# Design review: an antibody Fv against THEM4

The starting design was an antibody Fv modelled against the acyl-coenzyme A thioesterase THEM4 from Mycobacteriales. Every effect on binding described here, like every structure, came from computation rather than experiment.

Target sequence: MVSEVVCPPEEEGGPDVAHGGWTASVMDELVGHTLVLRNELAVTGTLTVKFVKPVPVGWDLVGRAWITAREGRKVFVSATLELKSSGAILASADAVMVKRPADHFTDHYRWLEEQ

Starting design: VH: EVQLVESGGGLVQPGGSLRLSCAASGFTLMFYAMNWVRQAPGKGLEWVGEIDTKKYNYTTHYAESVKGRFTISRDDSKNSLYLQMNSLKTEDTAVYYCARLAQKGYINFLDDYKNAPWGQGTTVTVSS VL: DIVMTQTPLSLSVTPGQPASISCKSSQSLVSRSGPTELNWVLQKPGQSPQRLIYEVSKRASGVPDRFSGSGSGTDFTLKISRVEAEDVGVYYCMQSLTGTTFGQGTKLEIK

Predicted structure:
Amino acid sequence: MVSEVVCPPEEEGGPDVAHGGWTASVMDELVGHTLVLRNELAVTGTLTVKFVKPVPVGWDLVGRAWITAREGRKVFVSATLELKSSGAILASADAVMVKRPADHFTDHYRWLEEQ
Amino acid sequence: EVQLVESGGGLVQPGGSLRLSCAASGFTLMFYAMNWVRQAPGKGLEWVGEIDTKKYNYTTHYAESVKGRFTISRDDSKNSLYLQMNSLKTEDTAVYYCARLAQKGYINFLDDYKNAPWGQGTTVTVSS
Amino acid sequence: DIVMTQTPLSLSVTPGQPASISCKSSQSLVSRSGPTELNWVLQKPGQSPQRLIYEVSKRASGVPDRFSGSGSGTDFTLKISRVEAEDVGVYYCMQSLTGTTFGQGTKLEIK
Repeated sequence: MVSEVVCPPEEEGGPDVAHGGWTASVMDELVGHTLVLRNELAVTGTLTVKFVKPVPVGWDLVGRAWITAREGRKVFVSATLELKSSGAILASADAVMVKRPADHFTDHYRWLEEQ
Repeated sequence: EVQLVESGGGLVQPGGSLRLSCAASGFTLMFYAMNWVRQAPGKGLEWVGEIDTKKYNYTTHYAESVKGRFTISRDDSKNSLYLQMNSLKTEDTAVYYCARLAQKGYINFLDDYKNAPWGQGTTVTVSS
Repeated sequence: DIVMTQTPLSLSVTPGQPASISCKSSQSLVSRSGPTELNWVLQKPGQSPQRLIYEVSKRASGVPDRFSGSGSGTDFTLKISRVEAEDVGVYYCMQSLTGTTFGQGTKLEIK
């Protein structure tokens, strides 16, 4: 999966650098959308983000994500966020996505009502 | 297989109302902004409006020609999109398509653009 | 609203010959995320519309490489290097930056 990404000015964390939380949220979207494209309902079980280099605000970036393995309901997904100009990796992520049945939210609402 | 199927078209008198449905299959509707587009007989394509995802609070936007008369809604649990048309006019006569046209935000997922579906259309005729 | 203006509105082309369609927008289509939100859509006779080109020059899935898009800012062009009989239909440019707006359409016919 390939995406085009730009950090908007409002997501600045340091001078002209993206907030780490924004970068992490982008990595979660990249890994999750890999399954959306396959019409697979899943939630993030774990997400590990490596911040390799500062992510510049307003620069053209490329997001990549791919499935590395499957194990039962677990889908292992990796992602990178790269400078479009050079291909330099700015962030990477590894995730365990957990597939859910179509009635997943029904179970969640039932649990909340019982609290 | 990704598919959109419209239904609910028909003949209605001016001033009447009609509700169109669009059923999505092969993809999960809740992740995508959705659009209605219409085509009057012998004319070009005209955008009707859009509805965003829950992430963007289901915000809607409409073409000026339908604003105040048409309402777009969605039911993500049923994988369905709707168009409520009120105060219909003869110029609303068209084939109505639902479509996945574009993404918004900081991330453009290229595969979404490559395979963006259009429905087969449903015909609405507004005449006396 | 962003106005999209196509020229010509109709083309009649001998098979194997090139075709070119121009589209102009009333304002820049460059998005916040960087891509230019200019698309080309084809409606073949009796069919639903289908996407041909997105982001000015990128072909949608299954679109032959004889279709190419170019342009920048407000001026865009769709080219067909060698027109085939299956290319008959109406071609629309479409902006997806703010709402969506279609051009008037260009009807392509075979001589």

Residues are numbered sequentially along each chain. Heavy CDR-H3 lay along the target's N-terminal strand and the loop after it, with heavy Y106, N108 and L110 making backbone hydrogen bonds to target V6, E4 and V2. Heavy I107 and F109 reached from that strand to a target helix, which heavy F31 and Y32 also contacted. The light chain formed salt bridges with target E4 and E10.

Each mutant was made from, and compared with, the best design so far, called the parent.

## Heavy CDR-H1 at the helix

Heavy Y32L replaced a tyrosine that rested against target H33 and V36. Predicted affinity decreased sharply. The leucine found no stable contact, and heavy T28 lost a hydrogen bond to target N39. Leucine was probably too short to stand in for the ring.

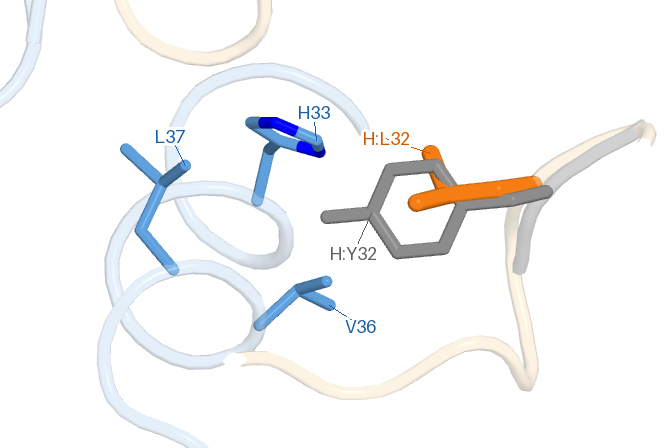
Heavy Y32L near target H33, V36 and L37, with the old side chain gray, the new one orange and target residues blue. In every panel, a dashed line is a polar contact in that particular model; the description keeps to bonds found in a majority of the models.

Heavy Y32W put a larger ring in place of the same tyrosine. This mutant ranked lower. Tryptophan kept the contact with target V36 but not H33, suggesting that tyrosine's particular shape let it meet both.

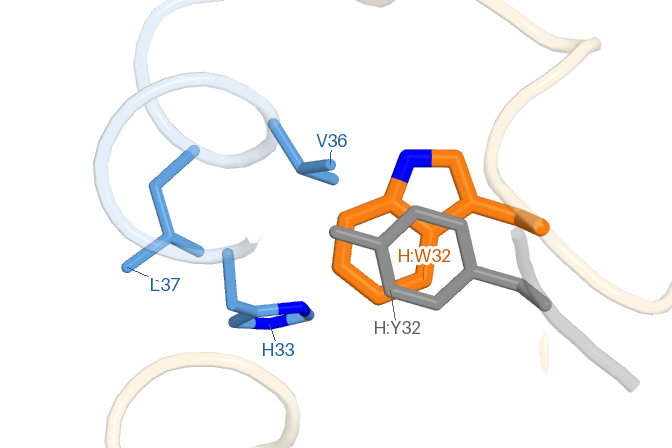
Heavy Y32W beside target H33, V36 and L37.

## Heavy CDR-H3 along the strand

Heavy L110H changed a leucine lying against target V2 and E4. Predicted binding was essentially unchanged. Histidine kept the backbone bond to V2 and hydrogen-bonded to E4, but the V2 packing was lost, as was the backbone bond from heavy T28 to target N39. Gains and losses may have cancelled.

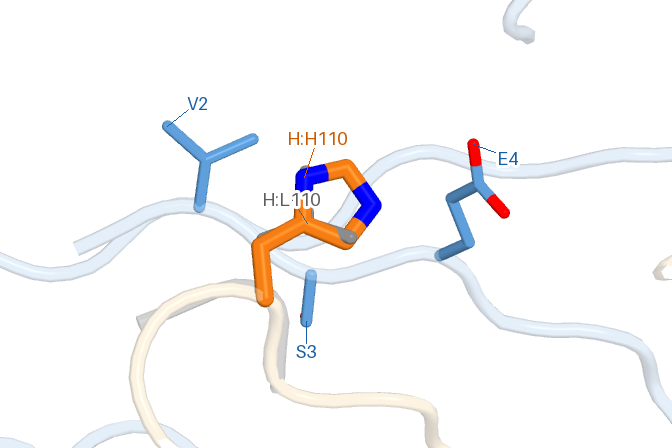
Heavy L110H alongside target V2, S3 and E4.

Heavy F109Q put a polar amide where a ring had nestled among target M1, S3, L30 and H33. It came out far behind in the prediction. The complex could not be modelled reliably, so the new contacts were unknown, though lost hydrophobic packing was a plausible cause.

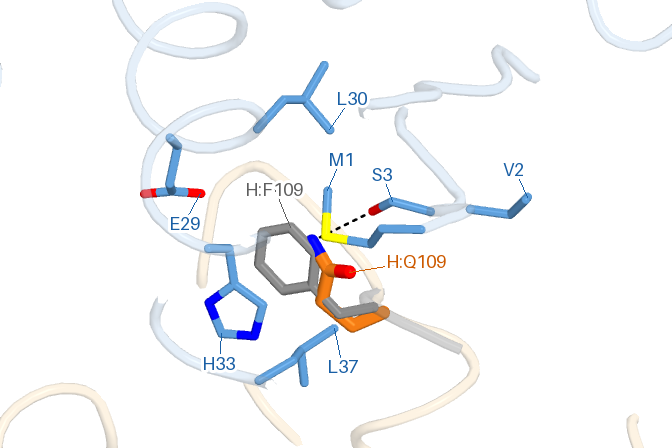
Heavy F109Q with target residues including M1, S3, L30 and H33.

Heavy N108R replaced an asparagine whose backbone paired with target E4. Predicted affinity increased, and the mutant became the parent. Arginine showed only the same backbone bond, so the contacts did not explain the gain. Its positive charge may have suited the acidic surroundings.

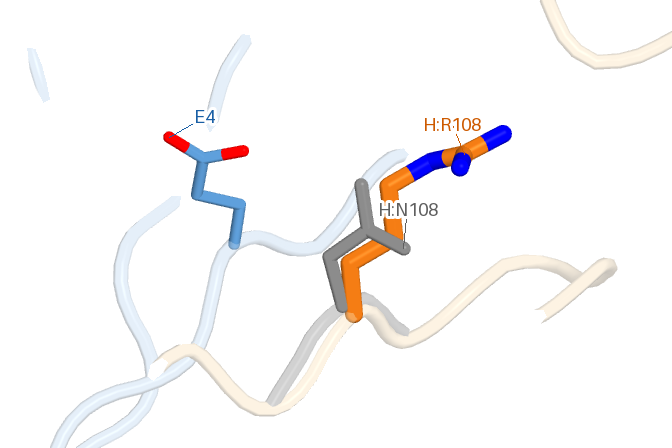
Heavy N108R next to target E4.

## Light CDR-L1 at the strand and loop

Light S33Y enlarged a serine that only grazed target V6. The calculation favored the replacement, and it was carried forward. Tyrosine lay against target V6 and P8, probably covering nonpolar surface beyond serine's reach.

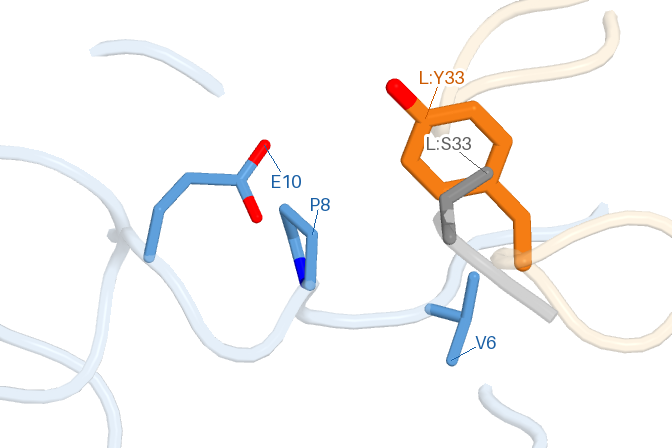
Light S33Y near target V6, P8 and E10.

Light P35W replaced a proline that had no lasting contact with the target. This mutant came out ahead in the prediction and became the parent. Tryptophan spread across target E4, V5 and V6, while heavy Y106 gained contact with target V26 and light Y33 lost P8. The broad ring's packing along the strand likely outweighed that loss.

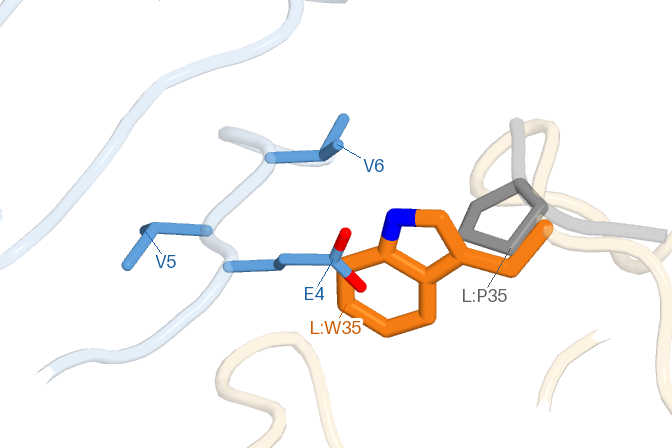
Light P35W beside target E4, V5 and V6.

Light R32D reversed the charge of an arginine that formed a salt bridge with target E10. The ranking hardly moved, and the parent was kept. Aspartate made no persistent contact, which suggested that the bridge had contributed little, as is common for ion pairs exposed to water.

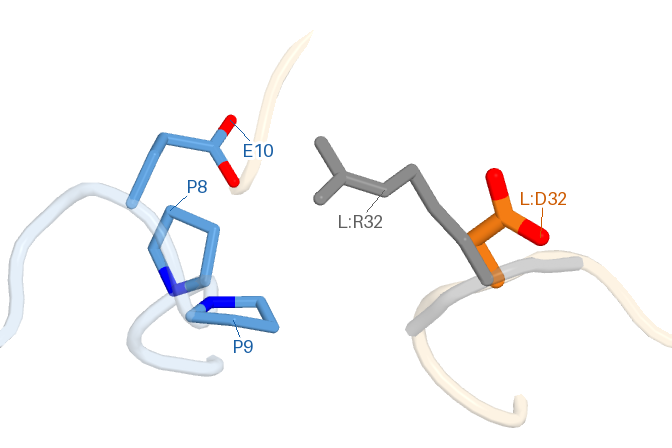
Light R32D near target P8, P9 and E10.

## Around target E29 and E4

Heavy I107K introduced a charge where isoleucine had touched target V5, V26 and E29. Predicted binding was greatly reduced. Lysine formed a salt bridge with E29, and heavy R108 gained a backbone hydrogen bond to target S3, but the V26 contact disappeared. The new bonds probably could not repay the lost packing and the cost of placing a charge among valines.

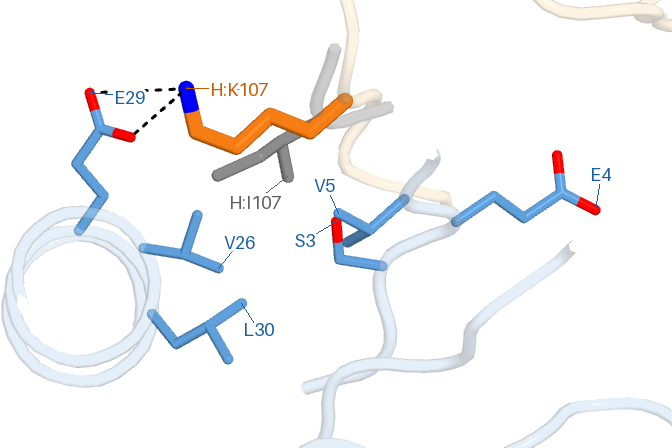
Heavy I107K with target residues including V5, V26 and E29.

Light E55R replaced a glutamate sitting close to the like charge of target E4. The mutant ranked about level with the parent and was not retained. Arginine made a salt bridge with E4, but heavy F109 lost contact with target L30, possibly offsetting the benefit.

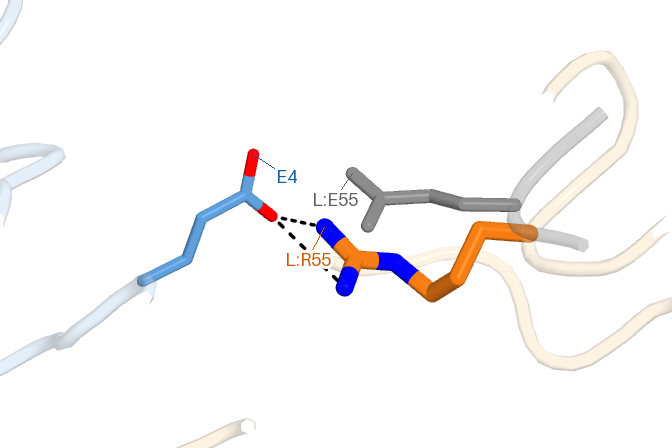
Light E55R next to target E4.

Heavy R108K exchanged one basic residue for another at the backbone pairing with target E4. Predicted affinity held steady, and arginine stayed. Lysine preserved the pairing, although heavy K55 lost its salt bridge with target E29. Positive charge may have mattered more here than arginine's shape.

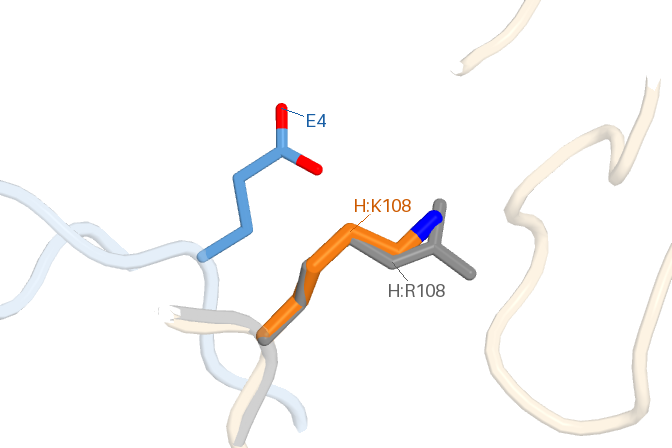
Heavy R108K beside target E4.

## Heavy-chain contacts from target N39 to the N-terminus

Heavy G26M added a side chain to a glycine that just brushed target N39. The calculation showed no real preference, so glycine remained. The mutant gained a backbone hydrogen bond to N39 but no packing, suggesting that methionine's side chain had little to engage.

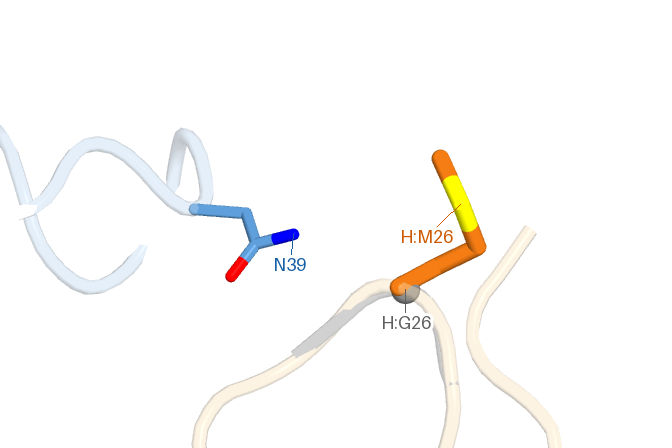
Heavy G26M near target N39.

Heavy F109L put a smaller hydrophobic residue in place of the ring contacting target M1, S3, L30 and H33. It was strongly disfavored by the calculation. Leucine reached only M1 and H33. Taken with the glutamine mutant, this implied that the site needed the ring's size and shape, with hydrophobicity alone being insufficient.

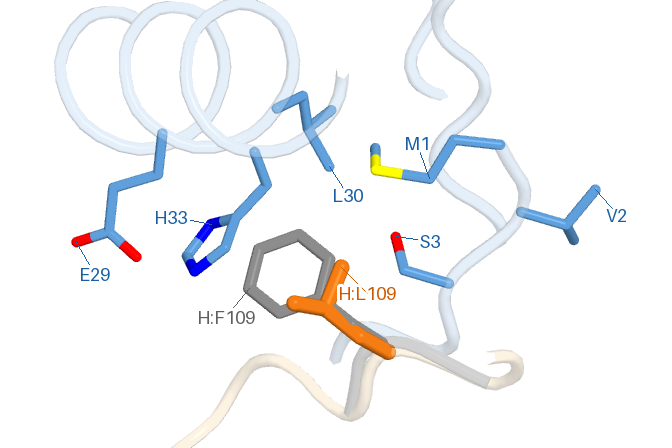
Heavy F109L with target residues including M1, S3, L30 and H33.

Heavy F31T removed a ring that leaned on target V36. Predicted binding stayed about the same, and the parent stood. Threonine also touched V36, so a small branched side chain appeared to be enough.

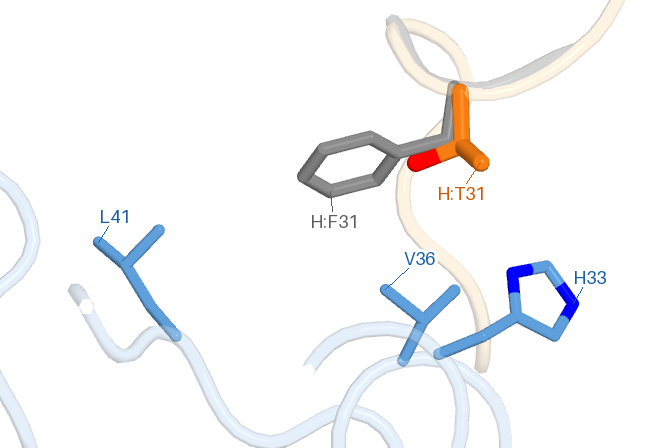
Heavy F31T near target H33, V36 and L41.

Heavy L110F enlarged the leucine lying over target V2 and E4. It ranked alongside the parent and was not carried forward. Phenylalanine kept those contacts and the backbone bond, and also touched target S3. Since leucine, histidine and phenylalanine fared alike, this position probably contributed mainly through its backbone.

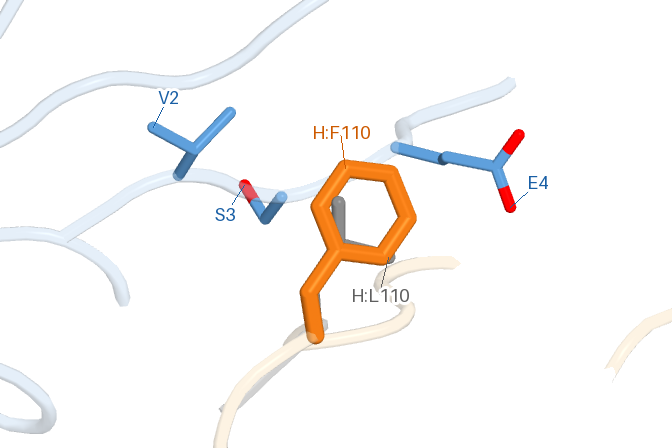
Heavy L110F alongside target V2, S3 and E4.

## The light chain at target E4 and V6

Light E55K reversed the charge of the glutamate near target E4. Predicted affinity was little changed, and glutamate was kept. Lysine formed a salt bridge with E4, but heavy Y106 lost target V26, heavy F109 lost L30, and light Y33 shifted from V6 to P8. As with arginine, better charge pairing may have been offset by poorer packing elsewhere.

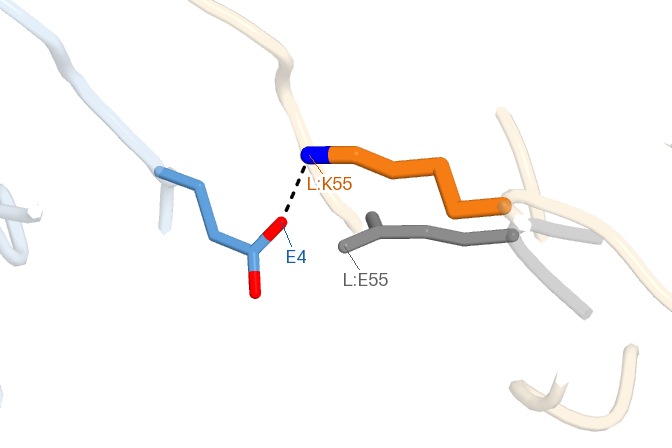
Light E55K next to target E4.

Light Y33G removed the ring that rested on target V6. The mutant ranked lower, so tyrosine stayed. Glycine scarcely reached V6, much like the original serine, supporting the inference that the ring's packing accounted for tyrosine's advantage.

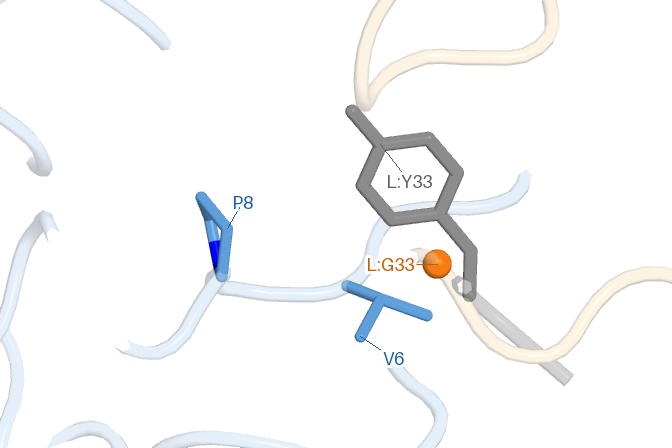
Light Y33G near target V6 and P8.

## The whole interface

The best design overall carried heavy N108R + light S33Y + light P35W. It ranked far higher than the starting design, and its interface was predicted with confidence.

Final design: VH: EVQLVESGGGLVQPGGSLRLSCAASGFTLMFYAMNWVRQAPGKGLEWVGEIDTKKYNYTTHYAESVKGRFTISRDDSKNSLYLQMNSLKTEDTAVYYCARLAQKGYIRFLDDYKNAPWGQGTTVTVSS VL: DIVMTQTPLSLSVTPGQPASISCKSSQSLVSRYGWTELNWVLQKPGQSPQRLIYEVSKRASGVPDRFSGSGSGTDFTLKISRVEAEDVGVYYCMQSLTGTTFGQGTKLEIK

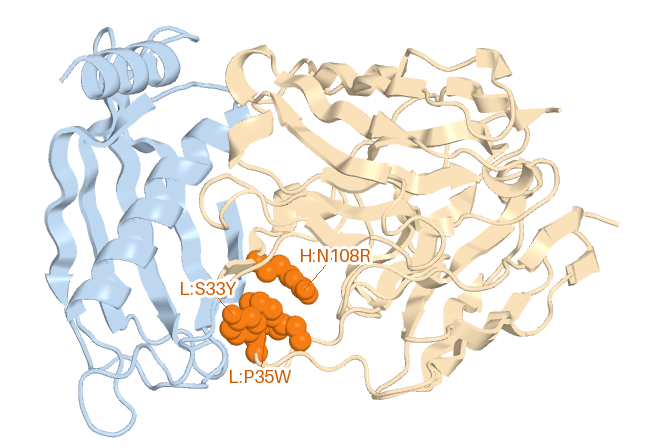
The final complex, with the target pale blue, the binder pale orange and side chains that differ from the start as orange spheres.

The predictions favored a binder that paired its CDR-H3 backbone with the target's N-terminal strand and packed closely against the neighbouring helix. The side chains that mattered most were nonpolar isoleucine at heavy 107, phenylalanine at heavy 109, and tyrosine at heavy 32 against target H33 and V36. The calculation also preferred arginine or lysine at heavy 108, and aromatic rings at light 33 and 35 covering target E4 to V6.

Heavy 26, 31 and 110 and light 32 and 55 tolerated the replacements tried, and no mutant that added a salt bridge improved predicted binding. The changes to avoid, according to the predictions, were a lysine at heavy 107, a smaller or polar residue at heavy 109, a shorter or bulkier one at heavy 32, and removal of the ring at light 33.